A nanobody against ribosome-binding factor A, mutation by mutation

The surface this nanobody covers on ribosome-binding factor A, from an unclassified Geminocystis, consists of two strands and the loop between them, along with the helical N-terminal region and a stretch toward the C-terminus. Nothing here is measured: the structures are predicted, and the effect of each mutation is inferred from the computed interface.

Target sequence: MANSRRVEKVSSLIKREISQMLISEIKDDRVGAGMVSITEVEMSGDLQHAKVFVSIYGTDSAKNETMEGLKACTAFVRKSLGKRISLRHTPEIRFVEDSSLEKGDNLINLINRITPKDNPLTEEE

Starting nanobody: EVQLVESGGGLVQAGESLRLSCAASGSTSGIFMRGWYRQPPGKQREGVAAIRSSGRTYYAESVKGRFAISKANAKNTVYLQMNSLRPEDTAVYYCKVRAVDGKYWGQGTQVTVSS

Predicted structure:
Amino acid sequence: MANSRRVEKVSSLIKREISQMLISEIKDDRVGAGMVSITEVEMSGDLQHAKVFVSIYGTDSAKNETMEGLKACTAFVRKSLGKRISLRHTPEIRFVEDSSLEKGDNLINLINRITPKDNPLTEEE
Amino acid sequence: EVQLVESGGGLVQAGESLRLSCAASGSTSGIFMRGWYRQPPGKQREGVAAIRSSGRTYYAESVKGRFAISKANAKNTVYLQMNSLRPEDTAVYYCKVRAVDGKYWGQGTQVTVSS
């Protein structure tokens, strides 16, 4: 298990590098269907697994298409990440949509959006 | 598969402190988060505290300032320090782990706070 500072440092590094790949290297047209930003990268304690949370602005159809494109690009993203960072093992990458705003879509829910999705004490099913 | 064993529960007086431990064993790779949940008598299970592998912590509003979660990576153990205990903290306390392959729960440890 890596210490917490190492885990956080690696999470931040991966967030930056994948954000750059979204701008310059991912060529799948589906990824451009919606506006994509990376909101968070959550690393496992052994640094073997990364959940890459994305926020997608657009219609439901554009969001679905963007997620399909990101999933199709996962192997490319992981391979490119391995070339960009110096880790003993490049983590497995999984894109996860951050949909908390969309499920409770109103102005009050925008104020609370970090709490529902970023709060692990709410059970996720 | 991850196995979780809680310890440290018991009967204490209001205002006292108690420290829960949860040791993880088995296949402990891919752990993202560890936490404590509780089920008060006759109520639904609720989240108490959690810690991500990054060290970031979360607390229910009812326990902020009184409870502290921490972890010891070398021992695969997460702790809950419970200070200034109140009768409403009485519950079965459960350890939970979120891993790459799913969620795992301990069997629970009883905490009873008498006035």

Numbering runs sequentially along each chain, without an antibody scheme. Target residues are identified as such, and all others belong to the nanobody. Each variant is made from the parent sequence, meaning the best design so far, and compared with it.

It seems from the prediction that Ser29Ile, placed in CDR1 of the parent sequence, is very unfavorable to binding. Ser29 only grazes target Asp46, yet with isoleucine the complex has no reliable arrangement. A branched hydrocarbon may be a poor neighbor for this acidic loop. The serine stays.

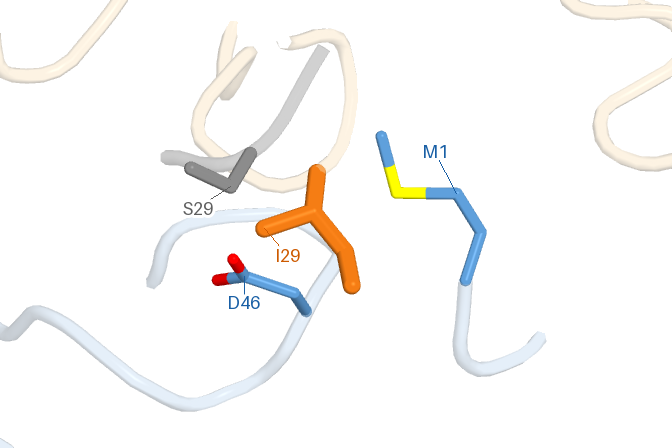
Ser29Ile laid onto the parent's pose near target Met1 and Asp46, with the old side chain gray, the new one orange and target residues blue. Here and below, any dashes link polar atoms that lie close in one sampled model; the text counts only contacts that most of the models share.

Following Tyr59Leu in CDR2, predicted binding is essentially unaltered. Both side chains just brush target Leu121, so the ring probably contributes little. Elsewhere, the salt bridge from Arg52 to target Glu40 disappears without an evident net cost. The mutation is not kept.

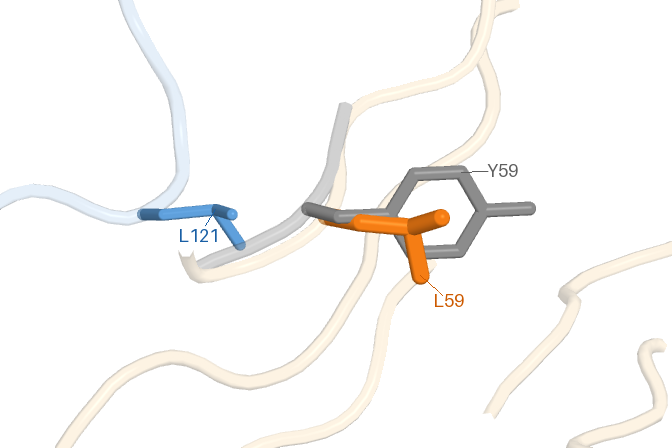
Tyr59Leu beside target Leu121.

Incorporating Val100Thr in CDR3 is expected to reduce affinity. Valine rests against target His49, while the threonine variant cannot be placed with confidence. The two side chains have nearly the same shape, with a hydroxyl replacing a methyl, which suggests that this contact prefers a nonpolar surface.

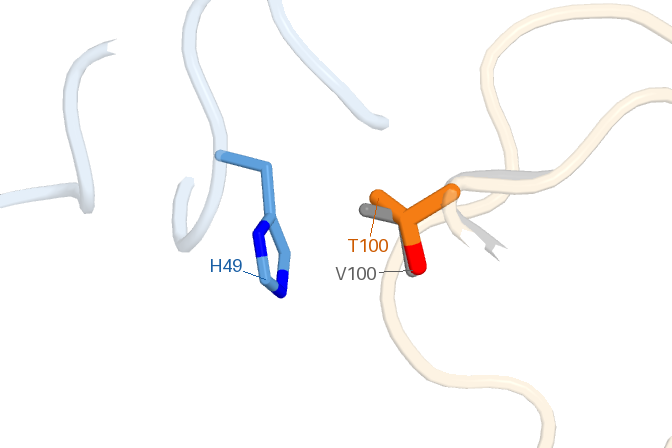
Val100Thr beside target His49.

Predicted affinity for the CDR2 variant Ser54His/Tyr58Leu goes down sharply. In the parent, Ser54 lies against target Glu8 and Tyr58 against target Pro120, but the variant finds no dependable binding mode. Crowding by histidine or loss of the ring against proline could each be responsible.

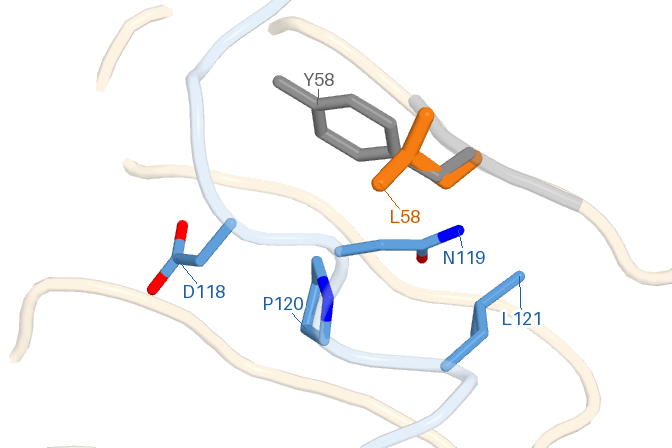
Tyr58Leu with target Asp118, Asn119, Pro120 and Leu121.

Phe32Tyr/Tyr59Phe seems strongly unfavorable to modelled binding. Phe32 in CDR1 nestles among target Glu42, Met43, Ser44, His49 and Lys51, whereas Tyr59 hardly reaches target Leu121. That makes the added hydroxyl at 32 the likelier problem, though a double mutant with no trustworthy structure cannot prove it.

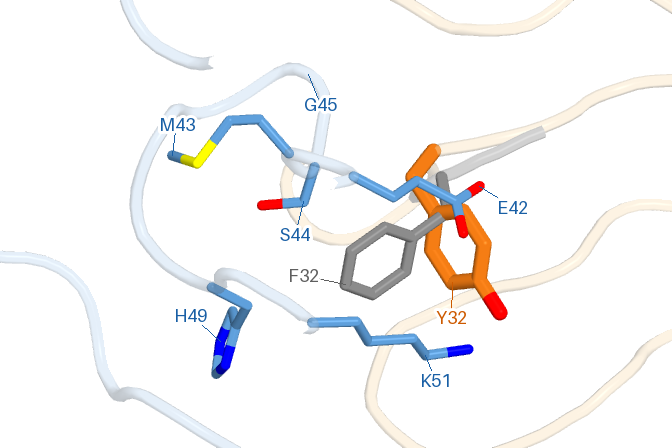
Phe32Tyr laid onto the parent's pose, with target Glu42 through Gly45, His49 and Lys51.

Following Arg98Glu in CDR3, predicted binding is enhanced. Arginine forms a salt bridge with target Glu42 but also sits near the positive charge of target Lys51. Glutamate makes no persistent contact, and the nanobody shifts on the target. Relief of the repulsion, or the repositioning itself, may outweigh the lost salt bridge. This variant becomes the parent sequence.

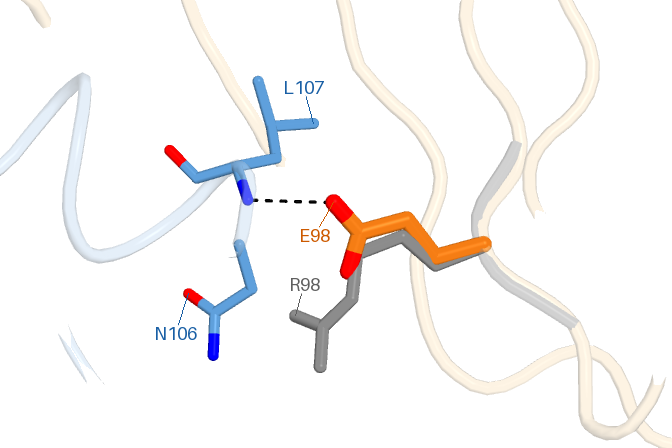
Arg98Glu near target Asn106 and Leu107, with the old binder laid onto the new pose.

Incorporating Gly55Lys/Tyr58Trp in CDR2 is expected to reduce affinity greatly. Gly55 skims target Ser4, and Tyr58 now leans on target Ile111. With both enlarged, no convincing complex emerges. The loop may lack room for the extra bulk, though either mutation could be the cause.

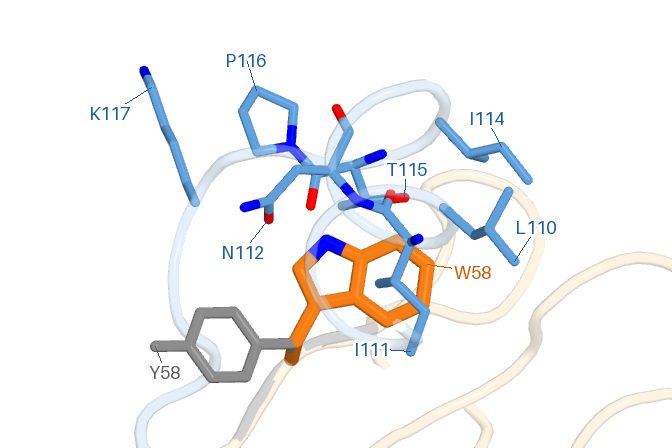
Tyr58Trp laid onto the parent's pose, near target Leu110, Ile111 and Ile114.

Predicted affinity for the CDR2 variant Ser53Asn stays about the same. Both residues hydrogen bond through their backbone to target Ser4. Asparagine trades serine's bond to the backbone of target Gly45 for one to that of target Met43, and also meets target Val7.

As the pose adjusts, Ser29 and Tyr37 gain hydrogen bonds to the target backbone at Asp46 and Leu107, respectively, and Arg52 settles against target Glu40. Meanwhile Gly30 and Asn73 lose their bonds to target Asp46 and Ala2. Gains and losses appear to cancel, and the parent is unchanged.

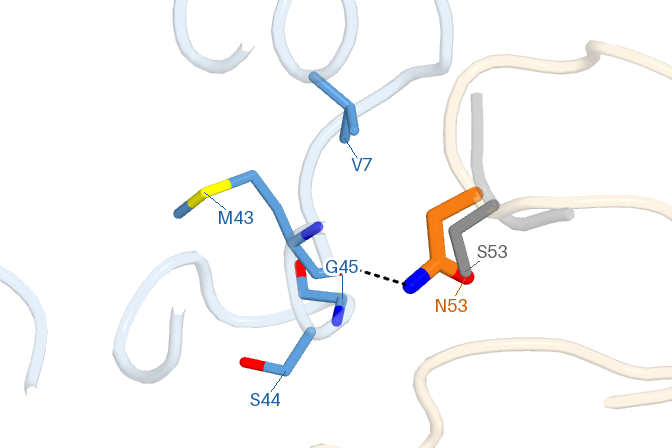
Ser53Asn with target Val7, Met43, Ser44 and Gly45.

It seems that Tyr58Phe is inconsequential for predicted binding. In a shifted pose, phenylalanine keeps the contact with target Ile111 and adds target Ile108, Thr122 and Glu123. The hydroxyl looks dispensable, but the wider contact brings no clear benefit, so tyrosine stays.

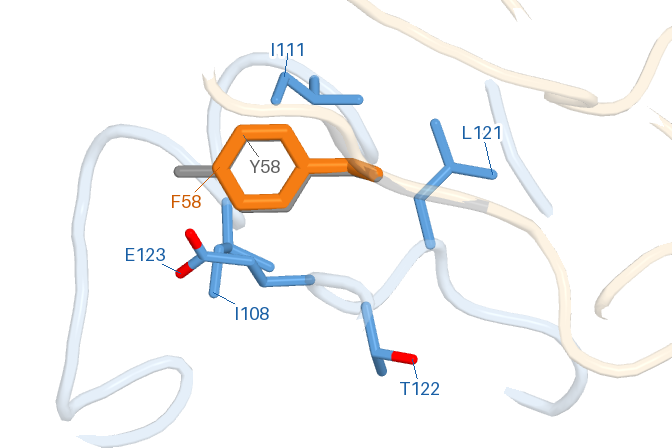
Tyr58Phe near target Ile108, Ile111, Thr122 and Glu123, with the old binder laid onto the new pose.

Following Glu98Trp/Lys103Tyr in CDR3, computed binding is reduced. Neither parent residue has a lasting contact, and both new rings merely graze target Asp105. The nanobody moves, gaining a hydrogen bond from Ser29 to target Asp46 and losing the Arg52 salt bridge to target Glu40. The aromatics apparently find little surface to cover.

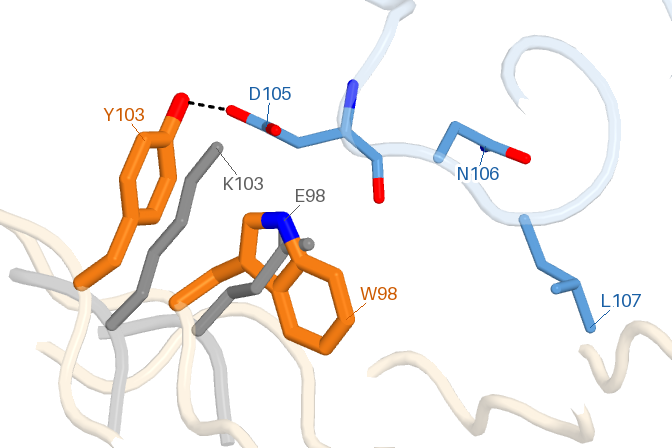
Glu98Trp/Lys103Tyr with target Asp105, Asn106 and Leu107.

Incorporating Gly55Asn/Arg56Tyr in CDR2 is predicted to cut affinity severely. Asparagine sits more firmly against target Ser4 than glycine does, and tyrosine brushes target Glu8, where arginine has no regular partner. The pose changes, and framework Asn73 loses its hydrogen bond to the backbone of target Ala2. These modest differences do not explain so large a drop.

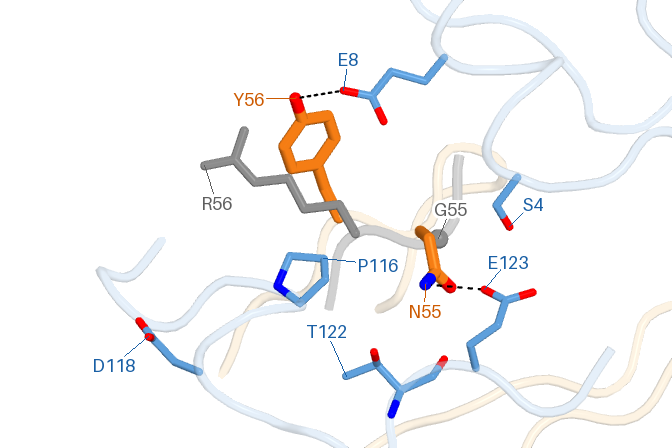
Gly55Asn/Arg56Tyr with target residues including Ser4 and Glu8.

Predicted affinity for the Phe32Ile/Tyr58Val variant falls steeply. Smaller, branched side chains replace the ring on the target's strands and the ring against target Ile111, leaving the docking uncertain. Lost aromatic packing is a reasonable explanation, but the two positions cannot be separated here.

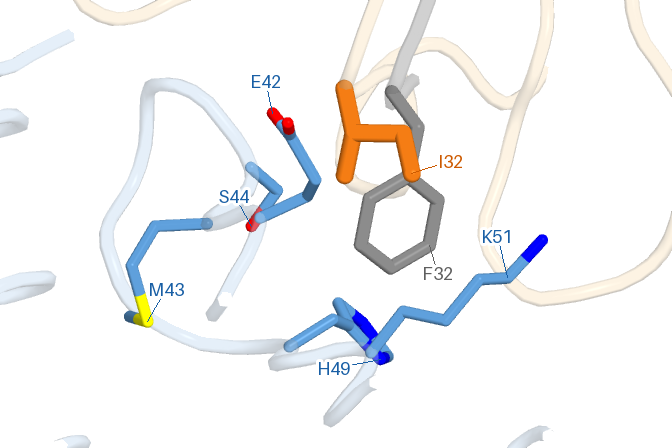
Phe32Ile with target Glu42, Met43, Ser44, His49 and Lys51.

Placed in the parent sequence, Phe32Gly/Arg52Lys appears highly unfavorable to predicted binding. Glycine removes the ring that spans the target's strands, while lysine shortens the CDR2 side chain that pairs with target Glu40. No credible pose results. Since lysine keeps the charge, the missing ring is the more plausible cause, though it is not tested alone.

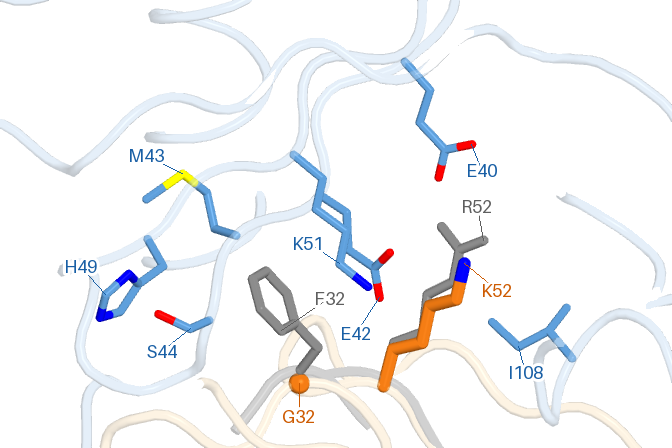
Phe32Gly/Arg52Lys laid onto the parent's pose, near target Glu40, Glu42, His49 and Lys51.

Following Met33Ile in CDR1, modelled binding is reduced. Methionine has no stable contact in this parent, whereas isoleucine reaches target Leu107 and Ile108. The nanobody shifts, and framework Lys96 picks up target Leu107 and a hydrogen bond to the backbone of target Asp105. These contacts look helpful and do not account for the result. The parent stays as it is.

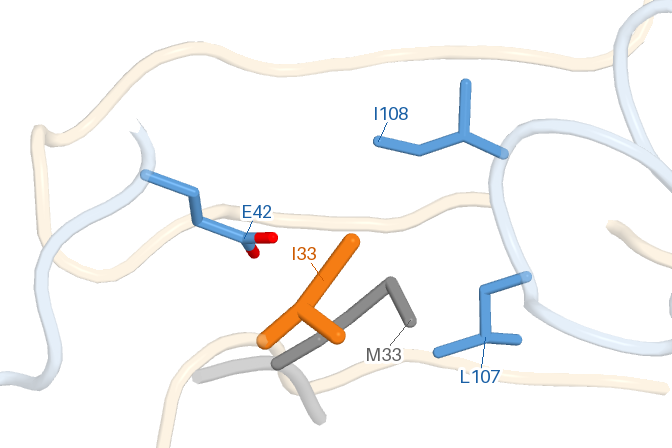
Met33Ile with target Glu42, Leu107 and Ile108.

Incorporating Ser53Thr is expected to lower affinity drastically. Ser53 hydrogen bonds to target Ser4 and the backbone of target Gly45, but the threonine variant has no well-defined placement despite keeping a hydroxyl. Because the larger asparagine is tolerated, branching next to the backbone is a likelier problem than size.

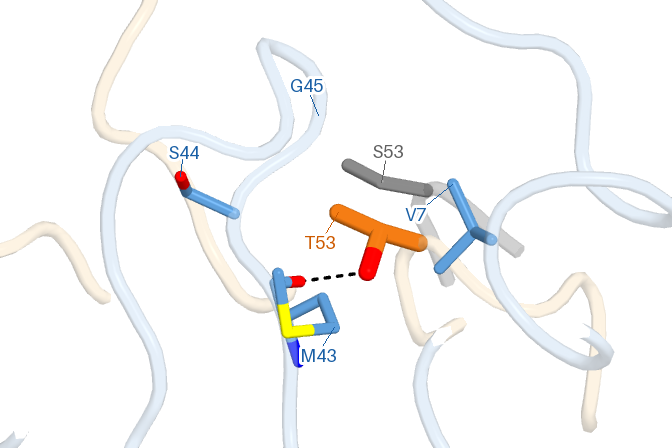
Ser53Thr with target Val7, Met43, Ser44 and Gly45.

Predicted affinity for the Arg52Tyr/Gly55Met variant goes down. Tyrosine gives up the salt bridge to target Glu40 and lies against target Glu42, while methionine makes fuller contact with target Ser4. In the altered pose, Ser54 hydrogen bonds to target Glu42, Phe32 reaches target Ala50, and Ser29 replaces Gly30 in bonding to target Asp46. Ser53 loses its bond to target Ser4, and Asn73 leaves target Met1. Removing a positive charge beside an acidic strand may contribute, but much changes at once.

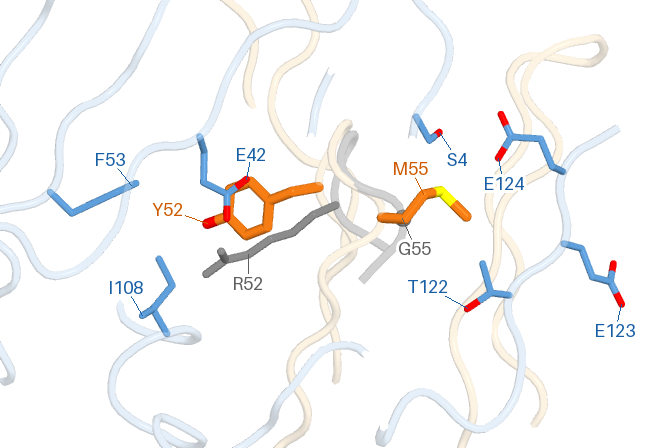
Arg52Tyr/Gly55Met with target residues including Ser4, Glu42 and Phe53.

It seems that Ser54Leu/Gly55Ser is very unfavorable to computed binding. The parent's serine and glycine face target Glu8 and Ser4, and the variant cannot be docked reliably. Leucine may suit this polar helix poorly, or the turn may depend on glycine's flexibility.

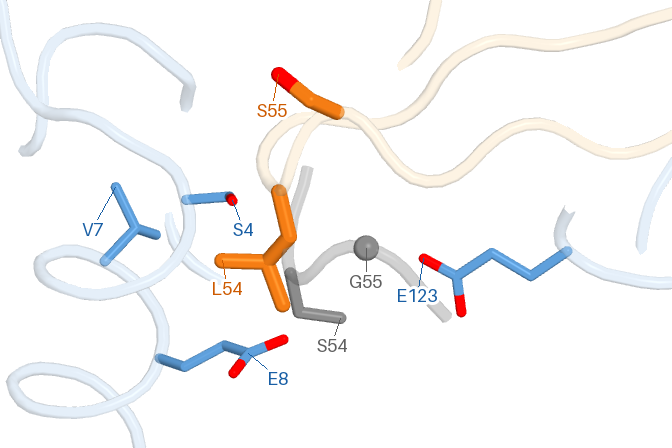
Ser54Leu/Gly55Ser with target Ser4, Val7, Glu8 and Glu123.

Following Met33Ile/Ser53Asn, predicted binding is enhanced. Where methionine has no consistent partner, Ile33 fits against target Glu42, Leu107 and Ile108, linking the strand to the C-terminal helix. Asn53 again keeps the backbone bond to target Ser4, touches target Val7, and bonds to the target backbone at Met43 in place of Gly45. As the pose moves, Ser29 pairs backbone to backbone with target Gly45 and Asp46, Gly30 releases target Asp46, and Asn73 releases target Met1 and Ala2.

On this same parent, Met33Ile alone is predicted to weaken binding and Ser53Asn alone to be neutral, so the gain belongs to the pair. Perhaps asparagine favors a placement in which isoleucine's packing pays off. Both join Arg98Glu in the parent sequence.

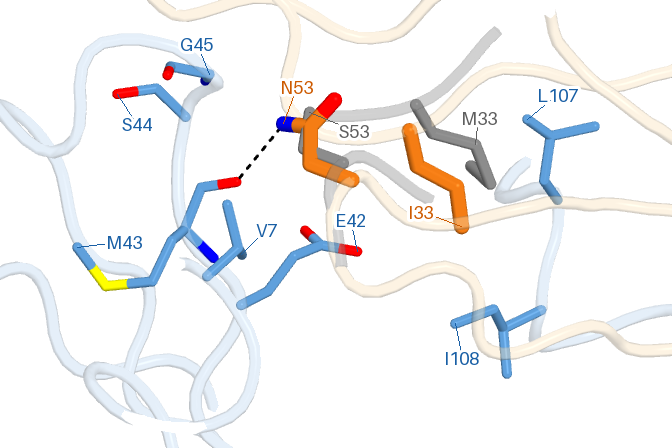
Met33Ile/Ser53Asn with target Val7, Glu42 through Gly45, Leu107 and Ile108.

Incorporating Ser54Asn/Gly55Asp is not expected to alter affinity appreciably. Asn54 keeps serine's contact with target Glu8, adds a hydrogen bond to it and reaches target Val7. Asp55 hydrogen bonds to target Ser4, which glycine only skims. However, the accompanying shift separates Ile33 from target Ile108 and Tyr37 from target Leu110, and breaks the Asn53 bond to target Ser4. The exchange looks even, so glycine is evidently not essential at 55, but the pair is not kept.

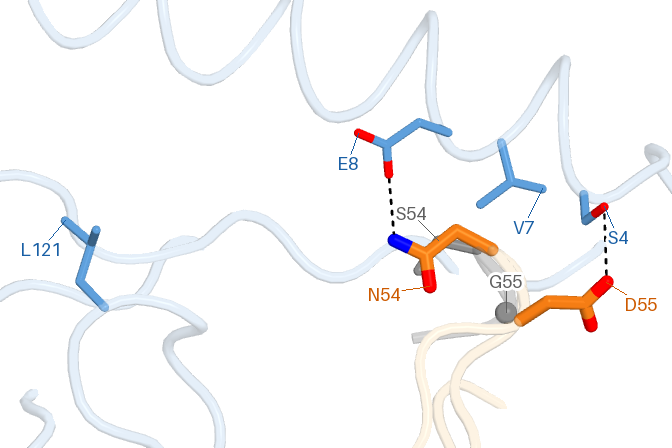
Ser54Asn/Gly55Asp with target Ser4, Val7, Glu8 and Leu121.

The best design overall is Met33Ile/Ser53Asn/Arg98Glu. It is predicted to bind far better than the starting nanobody, with moderate confidence in the modelled interface.

Final nanobody: EVQLVESGGGLVQAGESLRLSCAASGSTSGIFIRGWYRQPPGKQREGVAAIRNSGRTYYAESVKGRFAISKANAKNTVYLQMNSLRPEDTAVYYCKVEAVDGKYWGQGTQVTVSS

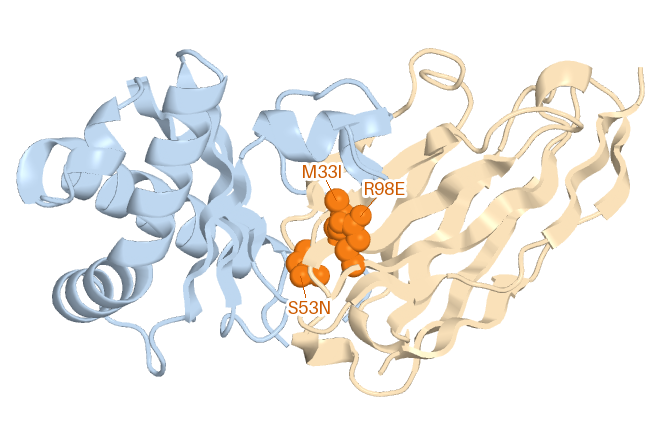
The whole final complex, with the target pale blue, the nanobody pale orange and the side chains of Met33Ile/Ser53Asn/Arg98Glu as orange spheres.

For this target, the predictions favor an interface centered on CDR1. Phenylalanine at 32 covers the target's strands around Glu42, His49 and Lys51, while the backbone at 29 and 31 pairs with the target loop at Gly45 and Asp46. Small, polar serine suits 29, and nonpolar valine at 100 suits target His49. Arg52 and Arg56 supply positive charge to target Glu40, with Arg52 also reaching target Glu42.

Against the target's N-terminal helix, the predictions favor small or polar residues at 53 to 55, particularly asparagine at 53 together with isoleucine at 33. The target's hydrophobic patch of Leu107, Ile108, Leu110 and Ile111 takes that isoleucine, framework Tyr37, and tyrosine or phenylalanine at 58, with Arg45 and Lys96 holding target Asp105 alongside. Glutamate is preferred to arginine at 98, where it ends up against target Asn106 and Leu107.

The predictions argue against isoleucine at 29, threonine at 53 or 100, and isoleucine at 33 without its partner. Replacing Phe32 or Arg52, or putting bulky new side chains at 54 to 56, also looks risky, although that evidence comes entirely from double mutants. Added contacts alone are a poor guide here, since several variants gain them without any improvement in predicted binding.